Biochemist: A loop proline, flanked by a lysine and a phenylalanine, marks this site on the sensory transduction protein RegX3 from Burkholderiaceae.

The target, possibly a single domain, is: MKSLPSGGIVLVEDDRDVRDALVTLLEKLGYEALAFGSAEFALRHAVFDDASCMVVDIHLPGMTGTEMVRQLRASRCLCPVVFITAHDDEHYRTESAELNAELLRKPFAASVLKNALHRALAARKDEP

The starting minibinder is: LERLARLIRRYMRLIGLVYRQIRRAAREGPRGRERARELRRIYRESVRDLRELIEEYRRRRRAQ

In silico complex, binder last:
């Protein structure tokens, strides 16, 4: 199990170039990131209770990002999540909304990610 | 100081990725042209961010 310093971000994205770009944006914003190439690997190795937020690609091979988050929620993990996608269609907007999560279309500037994380983190303070 | 230098190099690669996506979008017809305009805005913001990182690096280097 790997853990983050308090206030870190768990990132799940299978494309190495996109994953590197997202780590870059998170670091620019002042976050430490623990990045994973698959949902299955993240579930085995991340300590989600230590994370301030997750950034998760919906389109992962194998277990999808929304499936991963549903599994975490079933285990009572309330870590906020921001979903990301290369494709902006209604199905993914519906799924993200059901999980109370914002959906961002890749690529995006640091300011877009900053605002999404700020909104997700603000919602966290009311979690039992 | 070395952490900031690594971030600058990573940001340059990010800008390259965005540039390549602009080129792909421009080949995709009218929807592609709109996508390219969005990507150009992201590109410009990312270049601004890179300039800020480089200035911060120079500032910290002068302070050492």
């Amino acid at each position: 199990m790997k853990s983050l310093p308090s206030g870190g971000i768990v990132l799940v994205e299978d494309d190495r170039d996109v994953r590197d770009a997202l780590v870059t944006l998170l670091e620019k914003l002042g976050y430490e990131a623990l990045a994973f190439g698959s949902a299955e690997f993240a579930l085995r190795h991340a300590v989600f209770d230590d994370a301030s937020c997750m950034v998760v690609d919906i389109h992962l091979p194998g277990m999808t990002g929304t499936e991963m988050v549903r599994q975490l929620r079933a285990s009572r993990c309330l870590c906020p999540v921001v979903f990301i996608t290369a494709h902006d269609d209604e199905h993914y907007r519906t799924e993200s909304a059901e999980l109370n999560a914002e959906l961002l279309r890749k690529p995006f500037a640091a300011s877009v990610l900053k605002n999404a994380l700020h909104r997700a983190l603000a919602a966290r303070k009311d979690e039992p | 100081l070395e952490r900031l230098a690594r971030l600058i190099r990573r940001y340059m690669r990010l800008i390259g990725l965005v540039y390549r996506q602009i080129r792909r979008a421009a080949r995709e017809g009218p929807r592609g042209r709109e996508r390219a305009r969005e990507l150009r805005r992201i590109y410009r913001e990312s270049v601004r961010d890179l300039r800020e990182l480089i200035e911060e690096y120079r500032r910290r280097r002068r302070a050492q």

Structural biologist: That is the target's Pro107. The binder's second helix lies along its loop, while the first faces a target helix bearing Thr24, Leu25, Glu27 and Lys28. Every structure here is a computed model, and every binding outcome a prediction rather than a measurement.

Biochemist: Does Leu7→Val, in the binder's first helix, strengthen its hold?

Structural biologist: No, predicted binding gets weaker. Leucine rests against the target's Glu27, and the shorter valine may not reach, though the mutant's placement is too uncertain to tell.

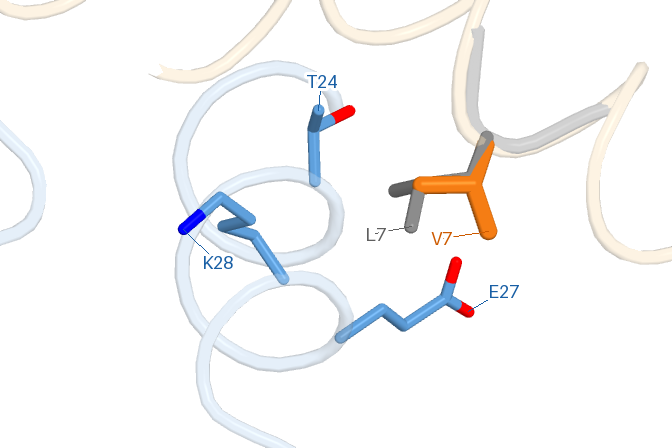
Leu7→Val overlaid on the earlier pose near target Thr24, Glu27 and Lys28, with the old side chain gray, the new one orange and target residues blue. These views use one predicted model apiece and draw its polar contacts as dashes; the discussion ignores those that don't recur across predictions.

Biochemist: Is Arg10→Tyr better, worse or a tie?

Structural biologist: Worse, by prediction. Arginine lies against the target's Thr24 and forms a salt bridge with Glu27. Neutral tyrosine cannot supply that charge pairing, which may be why no reliable pose emerges.

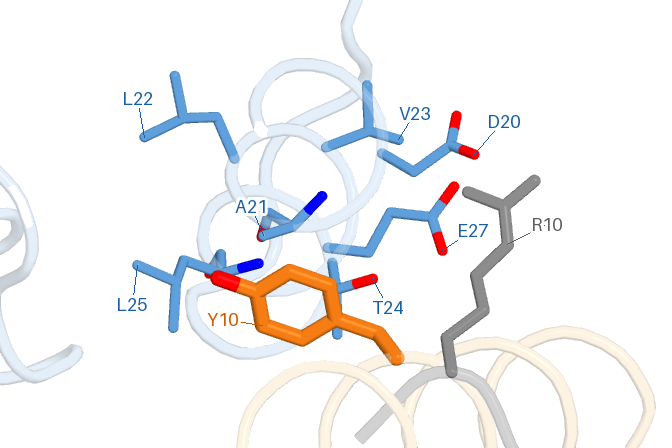
Arg10→Tyr overlaid on the earlier pose near target Thr24 and Glu27.

Biochemist: Does binding rise after Tyr11→Ile?

Structural biologist: No, it is predicted to fall. The tyrosine spans the target's Thr24, Leu25 and Lys28. Isoleucine probably covers less of that surface, but its contacts are unresolved.

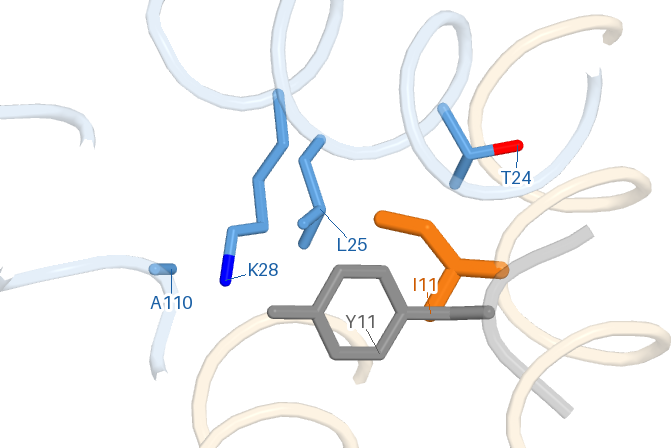
Tyr11→Ile beside target Thr24, Leu25 and Lys28.

Biochemist: On the binder's second helix, does Leu39→Lys tighten the grip?

Structural biologist: No, the modelled grip weakens, and the pose is doubtful. Leucine meets the nonpolar ring of the target's Pro107. Lysine may be a poor partner for that ring, and it adds positive charge near the target's Lys106.

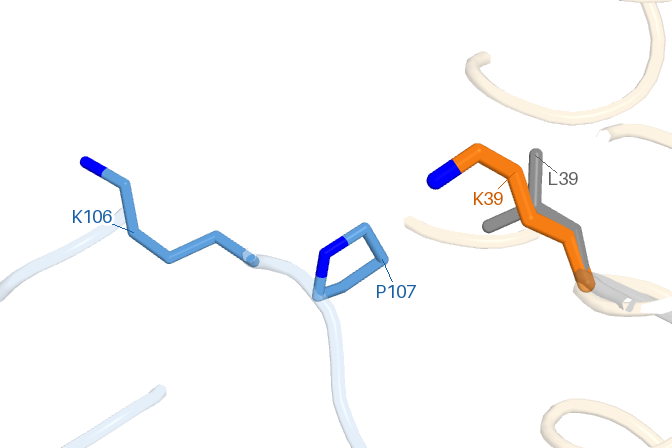
Leu39→Lys overlaid on the earlier pose near target Lys106 and Pro107.

Biochemist: How would you tag Leu7→Arg?

Structural biologist: Worse, in the prediction. Arginine could in principle pair with the target's Glu27, which leucine touches, but no dependable pose supports that. With valine also losing, leucine's nonpolar shape may matter here.

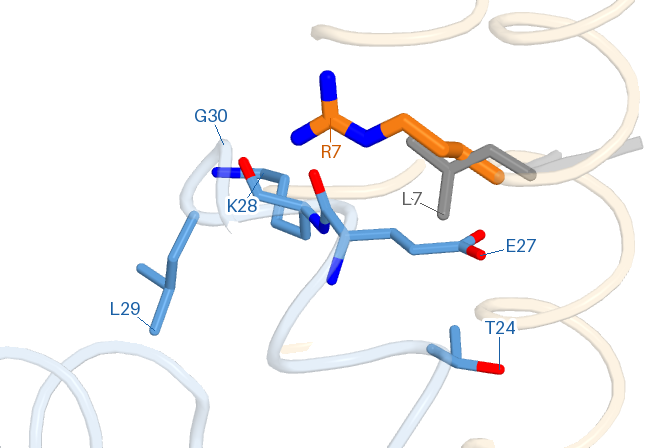
Leu7→Arg overlaid on the earlier pose near target Glu27 and Lys28.

Biochemist: Does affinity go up with Leu14→Ile?

Structural biologist: No, computed affinity drops. Leucine nestles against the target's Leu25. Isoleucine is equally greasy but branches nearer the backbone, so I suspect a poorer fit, although the model cannot place this mutant securely.

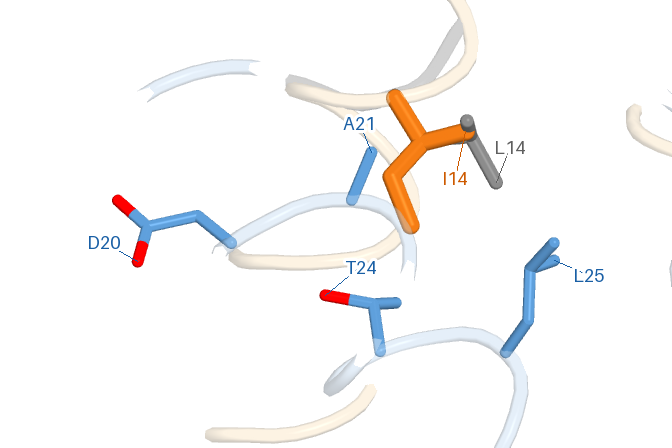
Leu14→Ile overlaid on the earlier pose near target Ala21, Thr24 and Leu25.

Biochemist: Does Leu39→Pro strengthen binding?

Structural biologist: No, it is expected to weaken it, with no convincing pose. Proline lacks the backbone hydrogen that a helix needs, so it may distort the stretch where leucine touches the target's Pro107.

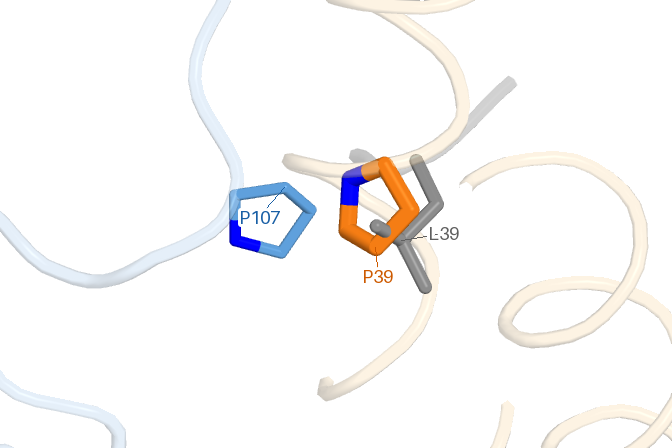
Leu39→Pro overlaid on the earlier pose near target Pro107.

Biochemist: And Ser46→His on that same helix: better, worse or tied?

Structural biologist: Far better, as predicted, and it becomes the best design so far. Serine makes no consistent contact. Histidine hydrogen-bonds to the backbone of the target's Phe108 and leans on Ala109, so its longer, polar ring seems to bridge a gap to the loop. Elsewhere, the binder's Val18 gains contact with target Pro107, while its Ile42 leaves target Ala109.

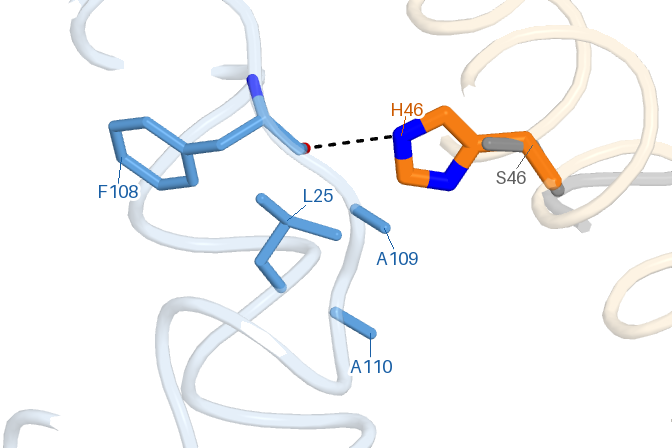
Ser46→His beside target Leu25, Phe108, Ala109 and Ala110.

Biochemist: With His46 kept, does binding rise after Gln21→Leu in the first helix?

Structural biologist: No, predicted binding stays flat. Both side chains touch the target's Pro107. The binder's His46 picks up target Leu25, but its Val18 loses Pro107, perhaps an even trade. Gln21 stays.

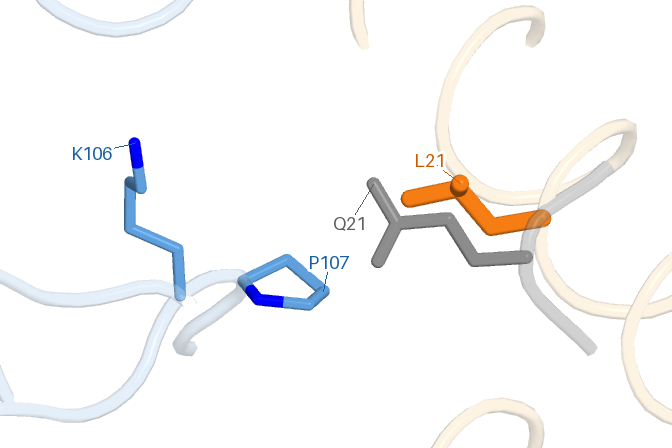
Gln21→Leu beside target Lys106 and Pro107.

Biochemist: Does Ile42→Val improve the hold?

Structural biologist: No, the computed hold is weaker. Both residues contact the target's Phe108, so the contacts alone don't explain it. Valine is one carbon smaller and may fill the space less snugly.

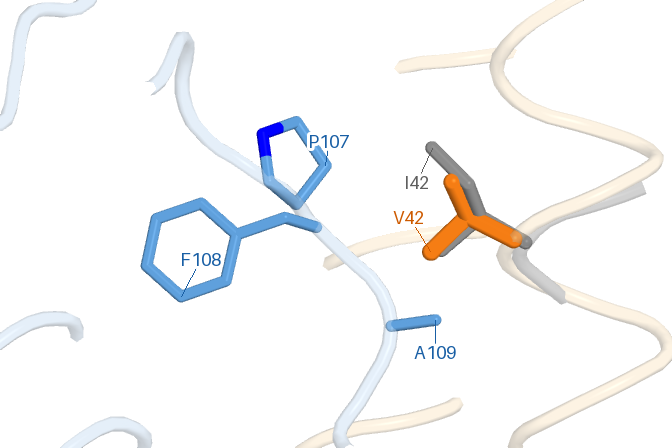
Ile42→Val beside target Pro107, Phe108 and Ala109.

Biochemist: What tag goes on Leu14→Asp?

Structural biologist: Far worse, the prediction says. In the best design so far, this leucine covers the target's Ala21, Thr24 and Leu25. The mutant has no trustworthy pose, but burying a charge against that largely nonpolar patch would be costly. Together with the isoleucine result, this suggests that both shape and greasiness count.

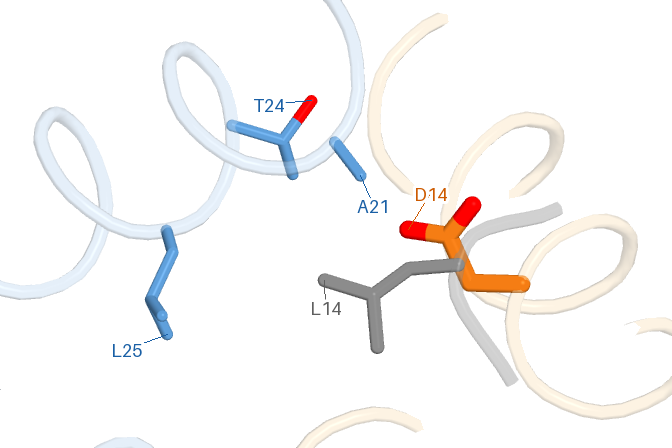
Leu14→Asp beside target Ala21, Thr24 and Leu25.

Biochemist: Does binding climb with Arg10→Val?

Structural biologist: No, it falls steeply in the model, and the placement becomes unreliable. Arginine now hydrogen-bonds to the target's Thr24 as well as lying against it and pairing with Glu27. Valine, like tyrosine, has no positive charge, which points to the salt bridge as a likely factor.

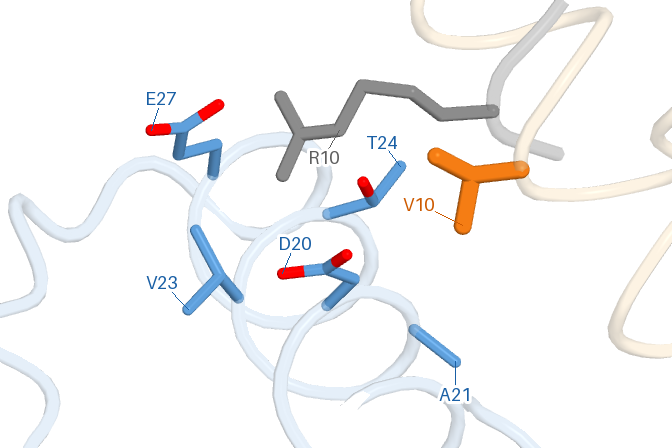
Arg10→Val beside target Thr24 and Glu27.

Biochemist: Does Leu7→Arg strengthen binding now that His46 is present?

Structural biologist: No, predicted binding is much weaker. Leucine's contact with the target's Glu27 again gives way to an unsettled pose. Another positive charge near the binder's Arg10 and the target's Lys28 might be unwelcome, but that is a guess.

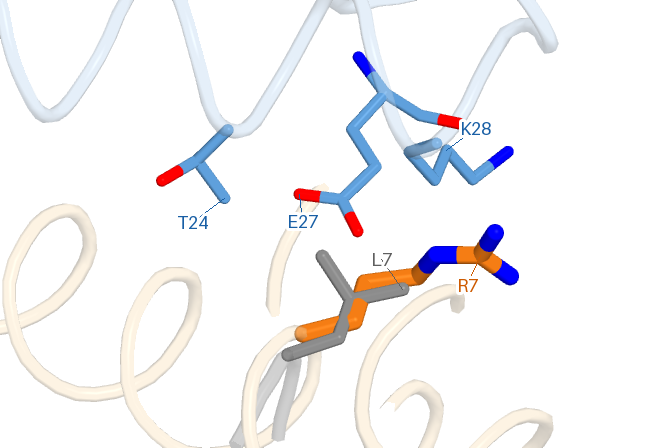
Leu7→Arg overlaid on the earlier pose near target Thr24, Glu27 and Lys28.

Biochemist: Where does Leu39→Val land: better, worse or level?

Structural biologist: Better, by prediction, so Val39 joins His46 in the best design so far. Valine keeps leucine's contact with the target's Pro107. The binder's Ile42 now reaches Pro107 too, and its His46 adds target Leu25 and Ala110. A smaller nonpolar residue may let the helix settle closer, without lysine's charge or proline's backbone disruption.

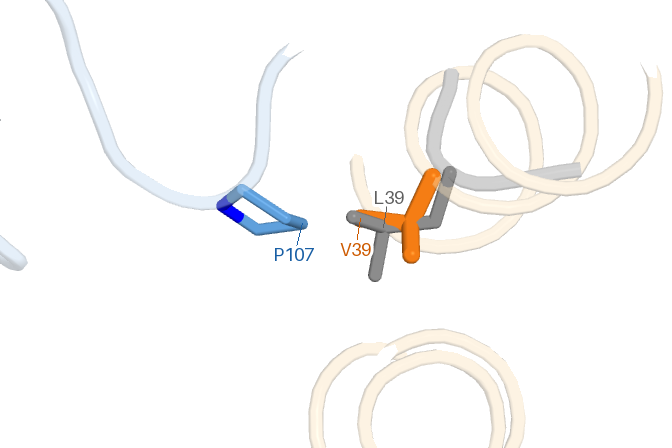
Leu39→Val beside target Pro107.

Biochemist: From there, does affinity rise after Tyr11→Phe?

Structural biologist: No, it is expected to fall. Phenylalanine touches the same target residues, Thr24, Leu25 and Lys28, while the binder's His46 loses target Ala110. Both this swap and isoleucine remove the hydroxyl, so that group may matter, though no hydrogen bond from it to the target appears.

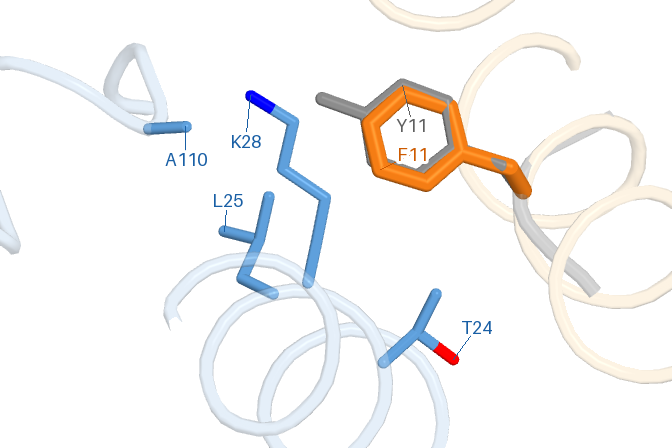
Tyr11→Phe beside target Thr24, Leu25, Lys28 and Ala110.

Biochemist: Does Leu53→Met, farther along the second helix, firm up the hold?

Structural biologist: No, modelled binding stays roughly where it was. Leucine only grazes the target's Lys28, and flexible methionine makes fuller contact, but the binder's Leu14 loses target Thr24. The changes may cancel, and Leu53 stays.

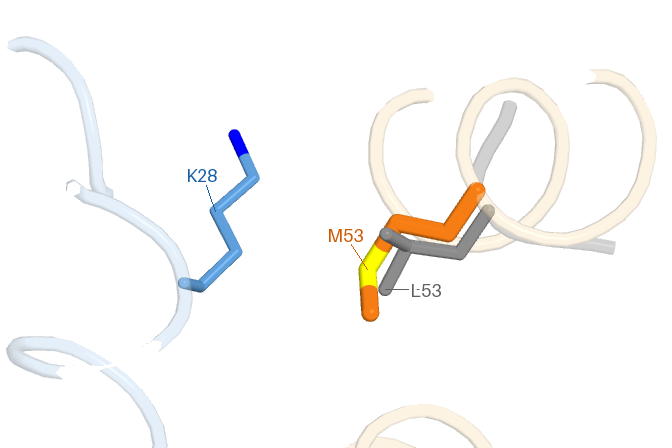
Leu53→Met beside target Lys28.

Biochemist: Which design comes out best overall?

Structural biologist: The one carrying Leu39→Val/Ser46→His. It is predicted to bind far better than the start, and its interface is modelled with confidence.

Its sequence is: LERLARLIRRYMRLIGLVYRQIRRAAREGPRGRERAREVRRIYREHVRDLRELIEEYRRRRRAQ

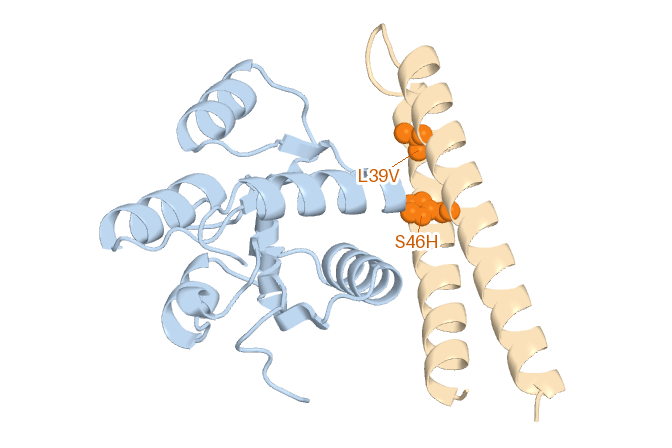
The whole final complex, with the target pale blue, the binder pale orange and the Leu39→Val/Ser46→His side chains as orange spheres.

Biochemist: So what does this target want from a binder?

Structural biologist: Against the target's helix, the predictions favor leucine at binder position 7, finally resting on Lys28, and arginine at 10 to engage Thr24 and Glu27. They favor tyrosine at 11 and leucine at 14 over the patch around Leu25.

Along the target's loop, they favor compact, nonpolar valine at binder position 39 against Pro107, isoleucine at 42 against Pro107 and Phe108, and histidine at 46 to reach the Phe108 backbone. The binder's Arg35, Glu45 and Asp49 add polar links to the target's Lys106 backbone, Ser111 and Lys28, respectively, but their worth is untested. Binder positions 21 and 53 tolerate the swaps tried without gain.

The predictions argue against putting charge at binder positions 7, 14 or 39, removing it at 10, or placing proline at 39. Even conservative swaps at 7, 11, 14 and 42 cost predicted binding.